# An antibody against a DUF3081 protein

The target, a DUF3081 family protein from Thaumasiovibrio: MKNQINVRTLLDVFETLRRHGVATEAGFELDDVVGTDTGDGYSLRLSDADVSVDLNFHNTYHFEVADEPTNINLTEQDVLAHKEAKINRFITKMLGILEKYPHVSP

The starting antibody variable domains: VH: EVQLVESGGGVVQPGGSLRLSCAASGFTLSYYNMHWVRQAPGKGLEWVSVILVIGGTTYYADSVKGRFSISRDDSKNSLYLQMNSLRTEDTALYYCAKADLLPSYDSKDLAYAMYVWGQGTTVTVSS VL: QSVLTQPPSASGTPGQRVTISCSGSSSDIDSDGVNWYQQLPGTAPKLLIYSNNNRPSGVPDRFSGSKSGTSASLAISGLQSEDEADYYCAASYGELIWVFGGGTKLTVL

Predicted complex (target, then binder):
Amino acid sequence: MKNQINVRTLLDVFETLRRHGVATEAGFELDDVVGTDTGDGYSLRLSDADVSVDLNFHNTYHFEVADEPTNINLTEQDVLAHKEAKINRFITKMLGILEKYPHVSP
Amino acid sequence: EVQLVESGGGVVQPGGSLRLSCAASGFTLSYYNMHWVRQAPGKGLEWVSVILVIGGTTYYADSVKGRFSISRDDSKNSLYLQMNSLRTEDTALYYCAKADLLPSYDSKDLAYAMYVWGQGTTVTVSS
Amino acid sequence: QSVLTQPPSASGTPGQRVTISCSGSSSDIDSDGVNWYQQLPGTAPKLLIYSNNNRPSGVPDRFSGSKSGTSASLAISGLQSEDEADYYCAASYGELIWVFGGGTKLTVL
């Protein structure tokens, strides 16, 4: 799961949010995805309600999944599957944005 | 203009193998969860397999696990189902389907649905 | 290994309202919502209802869905001859794995 999506693709998503998103206090938002510019020159964040990813210049990344306060009775395997589904859903939203909105690549 | 076209069906003996193809147009196939669903003659729909957006992570129905392998080729914008150790009960019309995330009126999040389907390709397993 | 149960058949006359039920265990139907598919003879399935009660673009509002507990229902009001088809409910687990009901053949008399 980690590092399987191209960092360039994540950067394209961020730029698409910048060009087509609604301005917010911390950045911009489009189709339930939030882009945040941390102001340190190249540290960028993409997130939805459950998942975030931080992008660094020339660095790898990994997805952070917010703790789920419900369903405390889930098994460890069910918790891992739930997190994978949330990450896959977040990635699907981001790639859908690249399909839907004009940007450099398509 | 979004379209899925299945191919590669045919007649095969039990124990044989067959590879189905699903060509996608009008969208980038690797951006969506992609499914295979089958329908035996005169029977209902049966979900077969999914390939996720990331990592080629795959899931299978118990009836085909260990015998079928779903895959995709991003350069050809195509989905595949490799079917091995075929049985007569695998005889069916095989559809590929694209899962979309659609807006839900009662929910603040998006909901998956198999929204775009091909017309299917027929697999017959008989001696 | 979930099972979604539908009546094998249903019928109505033009203009009537028909309902088709879909039932399962609490673990089957309390997941990510219930979808409904229409399959006209000789055609691929078509998404009719998703996430219990949502209609995709192009589906007439005489088609509606609902869910209560472990049971879901598809309602067709103002029944028309072209509604004669097979109808399937479907539910997912973790948004990844799907299961279909056995299907209901609707006859318009």

The site is mainly a helical face running from target D78 to E99, flanked by loops bearing Q4, I5, D31 and D32. Residues are numbered sequentially along each chain. All structures and effects on binding described here come from computation, with no experiment behind them. Each step alters the best design so far, called the incumbent.

## The middle of the helix and the acidic loop

Heavy-chain L52 and V53 touch target N88, while heavy-chain L101 rests against target R89, T92 and K93. What do L52F, V53L and L101I do together?

The modelled interface deteriorates sharply, and the starting design stays. No reliable pose emerges, so the contacts cannot identify a culprit.

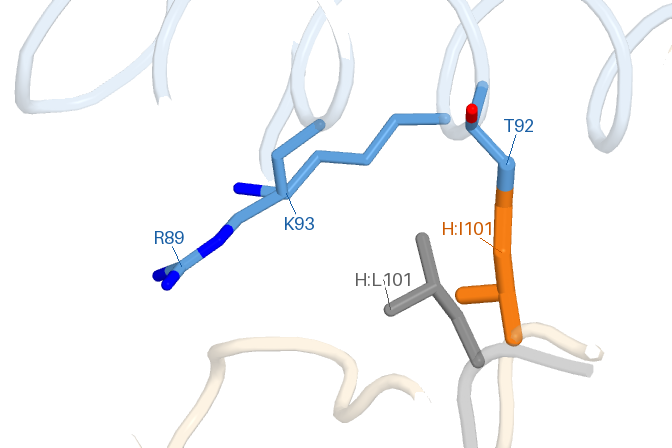
Heavy-chain L101I beside target R89, T92 and K93, with the old side chain gray, the new one orange and target residues blue. Here and below, any dashes link polar atoms that lie close in one sampled model; a bond that most other predictions lack is treated as absent in the text.

Heavy-chain P103 has no lasting contact with the target. What follows from P103R?

The modelled interface improves, giving a new incumbent. The arginine forms a salt bridge with target D32, and heavy-chain D109 no longer sits close to that like charge. Trading repulsion for attraction probably explains the gain.

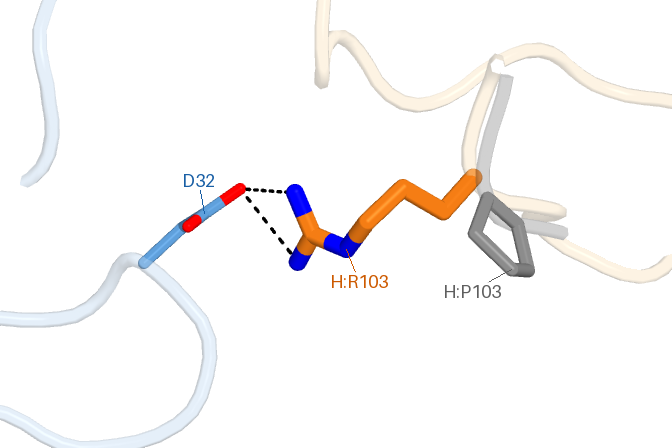
Heavy-chain P103R with target D32.

## The two ends of the helical face

Heavy-chain T57 only grazes target E84. How does T57W fare?

The modelled interface is about as good as before, so the substitution is set aside. Tryptophan packs against target E84, I87 and N88, but heavy-chain I54 loses its packing on the latter two, perhaps cancelling the benefit.

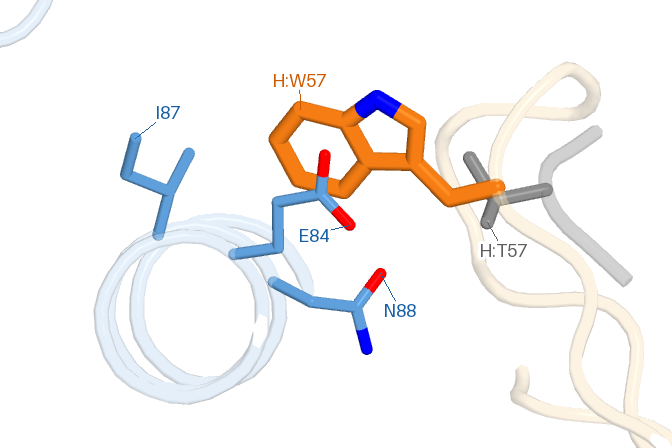
Heavy-chain T57W with target E84, I87 and N88.

Heavy-chain Y31 lies against target L95 and E99. What if Y31N accompanies T57W?

Here the modelled interface improves, and both are kept. N31 still touches L95 and hydrogen-bonds to E99, while heavy-chain T28 loses its bonds to that glutamate. W57 covers target E84 and I87. Since T57W alone was neutral, the asparagine seems to matter, though it may need the tryptophan.

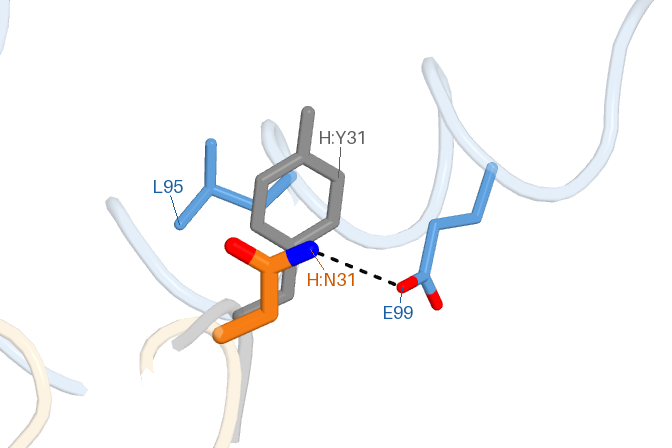
Heavy-chain Y31N with target L95 and E99.

Heavy-chain I54 packs against target I91, while heavy-chain G55 and K108 brush target N3 and D32, respectively. What comes of I54W, G55A and K108H?

The modelled interface deteriorates greatly, and the incumbent stands. W54 spreads across target M1, Q4, I5, F63, I87, N88 and I91, while A55 and H108 remain marginal. Light-chain D32 loses a salt bridge to target R89. That loss may contribute, and broader contact evidently guarantees nothing.

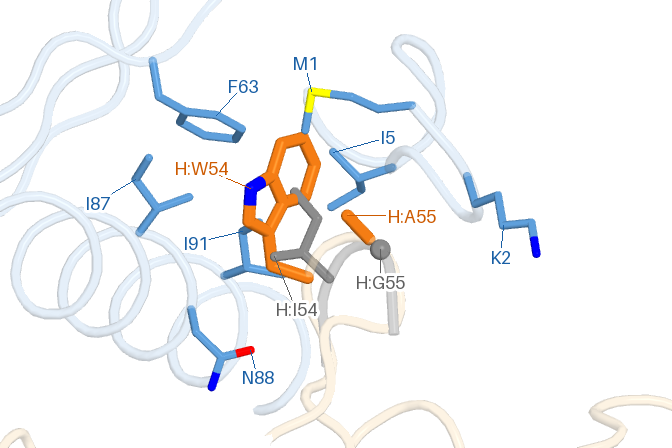
Heavy-chain I54W and G55A near target M1, I5, F63, I87, N88 and I91.

Heavy-chain N31 bonds to target E99, and heavy-chain Y59 touches target A81 and bonds to E84. What is the effect of N31S with Y59W?

The pair is dropped after a steep deterioration in the modelled interface, with no dependable pose. Serine may be too short or tryptophan ill-shaped for these hydrogen bonds, but neither is tested separately.

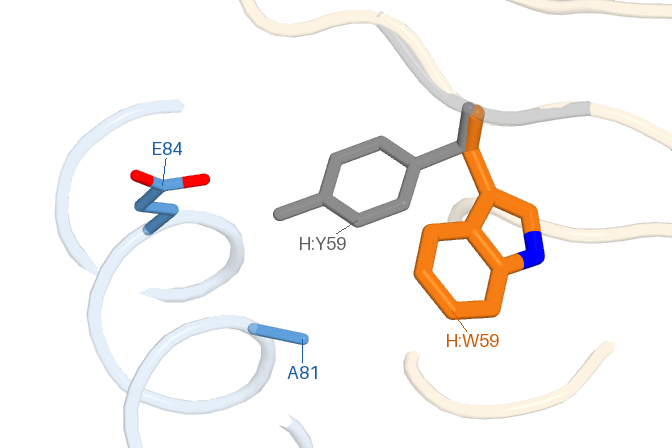
Heavy-chain Y59W, overlaid on the earlier design's pose, with target A81 and E84.

## Around target R89

Heavy-chain L101 contacts target R89 and T92, and heavy-chain R103 pairs with target D32. How do L101I and R103M affect the design?

The modelled interface deteriorates badly, without a settled pose, and neither is retained. Methionine cannot form the salt bridge, a plausible cost, although isoleucine may share the blame.

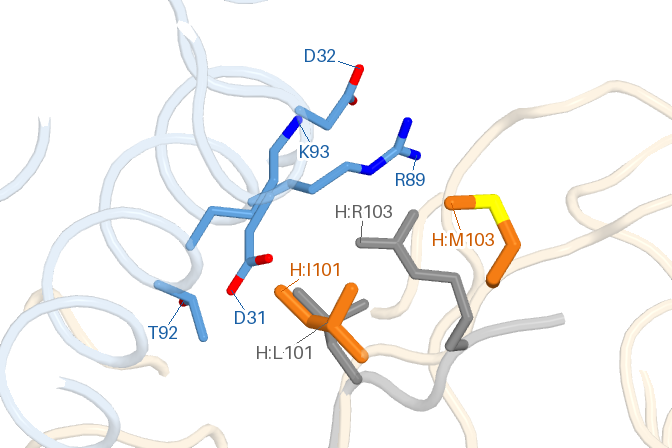
Heavy-chain L101I and R103M near target D31, D32, R89, T92 and K93.

Heavy-chain Y112 leans on target R89, and light-chain L96 on target A81 and A85. What happens with heavy-chain Y112T and light-chain L96Q?

A large deterioration in the modelled interface leaves the incumbent in place. The pose is uncertain, but removing a ring and putting a polar group against alanines could both weaken packing.

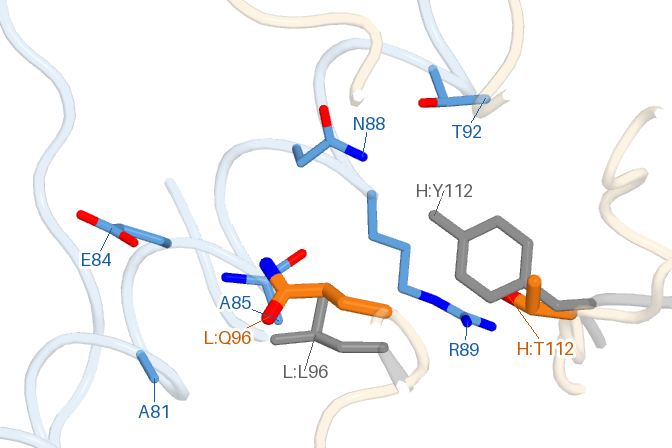
Light-chain L96Q and heavy-chain Y112T near target A81, A85, R89 and T92.

Heavy-chain Y105 makes no steady contact, heavy-chain Y112 meets target R89, and light-chain G94 skims target A85. What about heavy-chain Y105P and Y112F with light-chain G94D?

The modelled interface improves, and all three enter the incumbent. F112 packs against R89 and target T92, D94 rests on A85, and P105 has no regular target partner. Heavy-chain V53 gains target I91, although light-chain salt bridges to target K86 and R89 are lost. Closer packing or a stiffer loop could be responsible, and the credit cannot be divided.

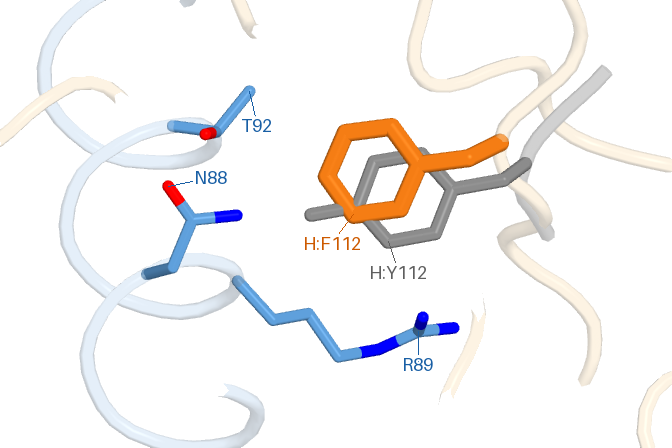
Heavy-chain Y112F with target N88, R89 and T92.

## CDR-H2 along the helix

Heavy-chain Y59 still packs on target A81 and hydrogen-bonds to E84. Where does Y59I lead?

This substitution is rejected because the modelled interface deteriorates severely. Isoleucine makes no steady contact, heavy-chain W57 loses its own bond to E84, and heavy-chain V53 leaves target I91. Tyrosine's reach and hydroxyl probably help seat the whole loop.

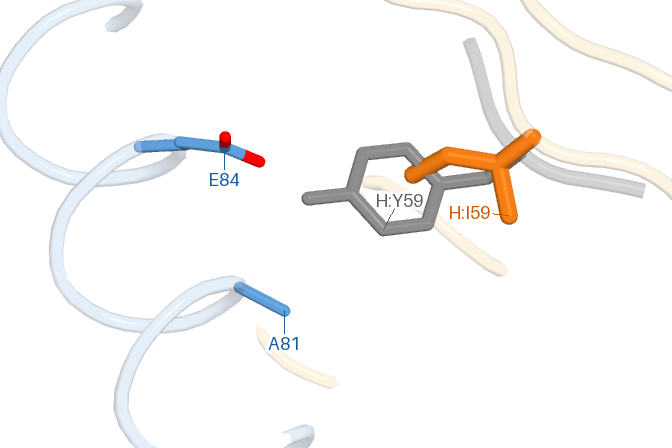
Heavy-chain Y59I with target A81 and E84.

Heavy-chain L52 touches target N88, I54 touches target Q4, I5 and I91, and L101 touches target T92. What results from heavy-chain L52A, I54V and L101I?

The modelled interface deteriorates heavily, so the incumbent remains. A52 hardly reaches N88. V54 keeps Q4 and gains a backbone bond to N88 but loses I5 and I91, while I101 touches T92 and target K93. The smaller side chains may leave gaps, though L101I also appears in earlier losing combinations.

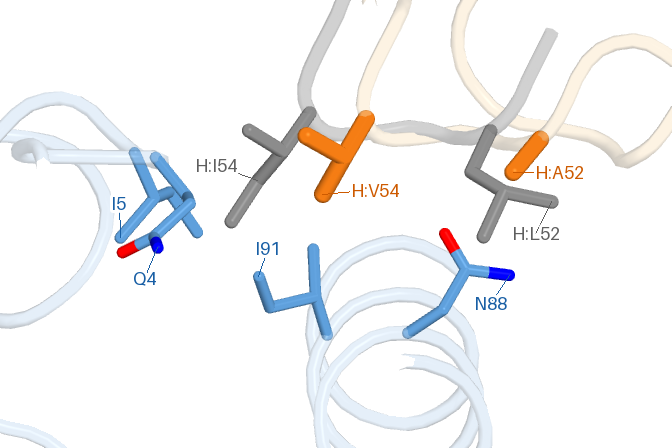
Heavy-chain I54V and L52A with target Q4, I5, N88 and I91.

With heavy-chain L52 resting on target N88, what does L52F do alone?

The modelled interface is essentially unchanged, and leucine stays. Phenylalanine reaches target A85 as well as N88, but light-chain D94 loses A85 and heavy-chain N31 loses its bond to target E99. The ring seems tolerated, which points suspicion in the first step toward V53L, L101I or the combination.

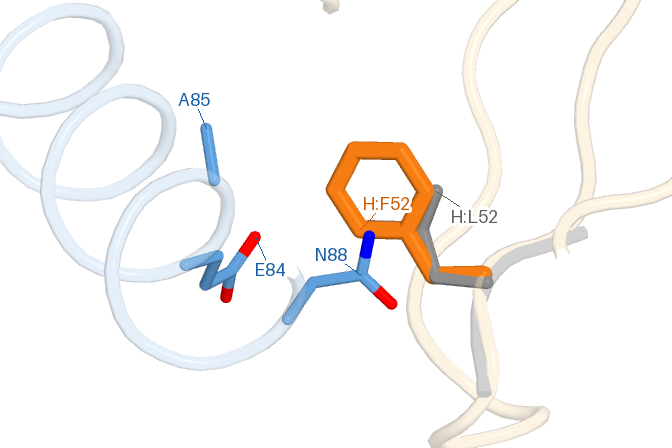
Heavy-chain L52F with target E84, A85 and N88.

Heavy-chain W57 bonds to target E84 and covers E84 and I87, whereas heavy-chain S104 has no stable contact. How does W57F with S104D compare?

Both are discarded, as the modelled interface deteriorates drastically. F57 touches target M1 and E84 but loses I87, and it lacks the indole NH for the hydrogen bond. That may be the cost, although D104, while making no steady contact, adds negative charge beside the arginine that binds the target's acidic loop.

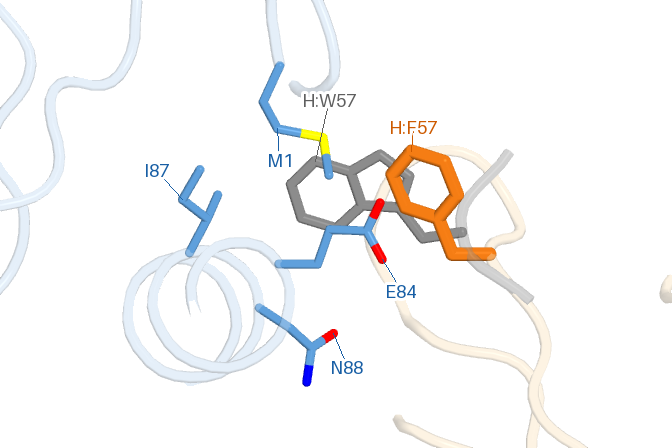
Heavy-chain W57F with target M1, E84, I87 and N88.

## Across the helical face

Heavy-chain N31 and N33 hydrogen-bond to target E99 and N88, respectively, and heavy-chain G56 has no steady partner. What do N31Y, N33F and G56R bring?

They bring a major deterioration in the modelled interface and are not kept. Y31 packs on target L95 and E99 and makes a backbone bond to T92, F33 merely packs on N88, and R56 touches target N3. Losing the asparagines' hydrogen bonds may outweigh these contacts, even with heavy-chain T28 bonding to E99 again.

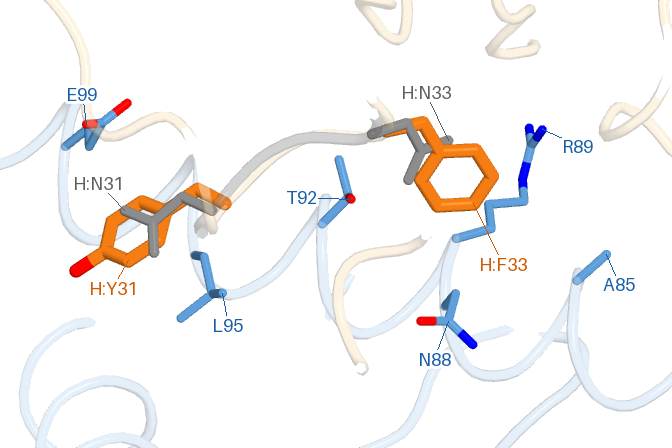
Heavy-chain N31Y and N33F near target N88, T92, L95 and E99.

Heavy-chain N31 meets target L95 and E99, heavy-chain L110 meets target R89 and K93, and light-chain D94 meets target A85. What follows heavy-chain N31V and L110F with light-chain D94Y?

The modelled interface deteriorates, and the incumbent holds. V31 keeps L95 but cannot bond to E99, and Y94 bonds to target H82. F110 extends onto target D31 and D32, while heavy-chain R103 switches its salt bridge from D32 to D31. The lost E99 bond or crowding at the acidic loop could be responsible.

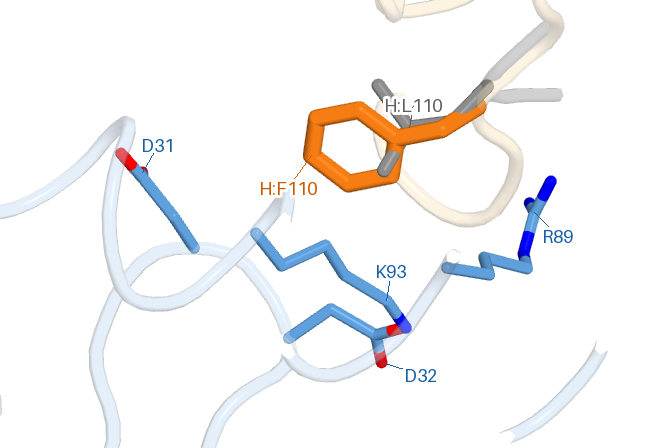
Heavy-chain L110F with target D31, D32, R89 and K93.

Heavy-chain N31 bonds to target E99, and heavy-chain W57 to target E84. What if N31Y and W57T restore the starting residues?

The modelled interface deteriorates by a wide margin, so the reversal is not adopted. Y31 packs on target L95 and E99, and heavy-chain T28 regains its bonds to E99. T57 scarcely reaches E84, and heavy-chain Y59 loses target A81. This supports N31 and W57 as a useful pair.

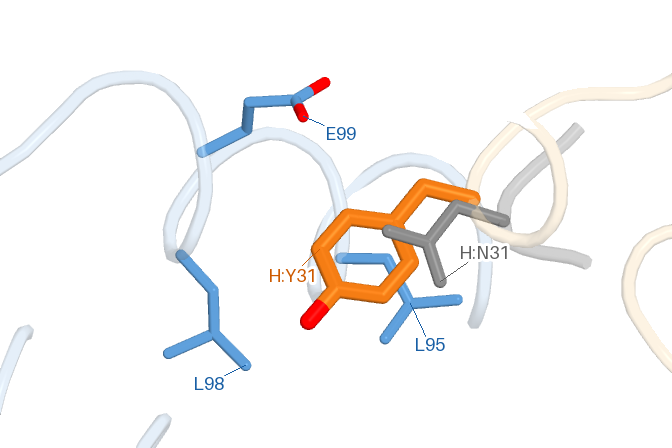
Heavy-chain N31Y with target L95, L98 and E99.

Heavy-chain V53 makes a backbone bond to target N88 and packs on N88, I91 and L95, while heavy-chain I54 contacts target Q4, I5 and I91. What is the result of V53H with I54Y?

The modelled interface deteriorates sharply, no trustworthy pose is found, and the incumbent is unchanged. Larger, more polar rings may fit this largely hydrophobic patch poorly.

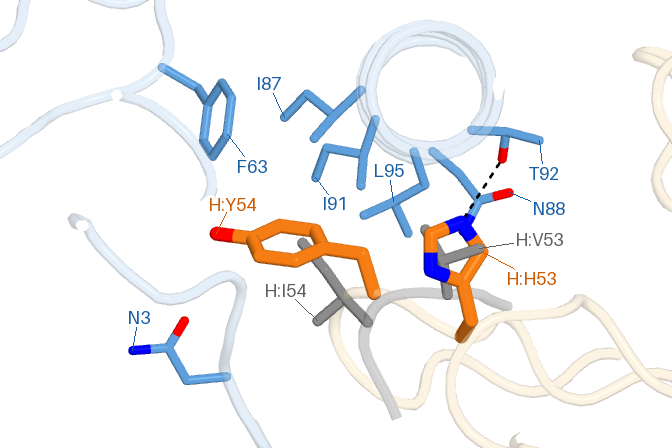
Heavy-chain V53H and I54Y near target I87, N88, I91, T92 and L95.

## What the target asks of a binder

The best design carries heavy-chain Y31N, T57W, P103R, Y105P and Y112F, plus light-chain G94D. Its modelled interface is confidently placed and far better than the starting one.

Its sequence: VH: EVQLVESGGGVVQPGGSLRLSCAASGFTLSNYNMHWVRQAPGKGLEWVSVILVIGGWTYYADSVKGRFSISRDDSKNSLYLQMNSLRTEDTALYYCAKADLLRSPDSKDLAFAMYVWGQGTTVTVSS VL: QSVLTQPPSASGTPGQRVTISCSGSSSDIDSDGVNWYQQLPGTAPKLLIYSNNNRPSGVPDRFSGSKSGTSASLAISGLQSEDEADYYCAASYDELIWVFGGGTKLTVL

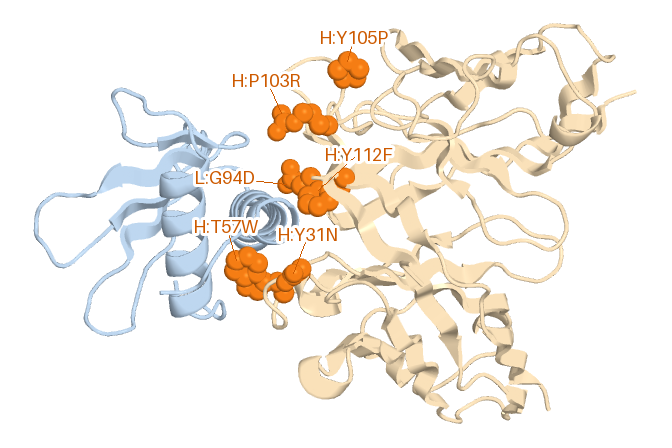
The final complex, with the target pale blue, the binder pale orange and side chains that differ from the start as orange spheres.

The predictions favor hydrogen-bond donors facing the helix's glutamates: heavy-chain W57 and Y59 at target E84, and heavy-chain N31 and Y32 at target E99. In between, heavy-chain N33 and the V53 backbone bond to target N88, while V53 and I54 supply modest aliphatic side chains around target I91.

Charge pairing is also favored, with heavy-chain R103 at target D32 and light-chain E95 at target R89. Nonpolar heavy-chain L101, L110 and F112 cover the patch formed by target R89, T92 and K93, and light-chain L96 covers target A85.

The clearest thing to avoid is isoleucine in place of heavy-chain Y59. With less certainty, because the substitutions came in groups, the predictions disfavor rings at heavy-chain 53 and 54, isoleucine at 101, and removing the hydrogen-bonding or charged groups at 31, 33, 57 and 103.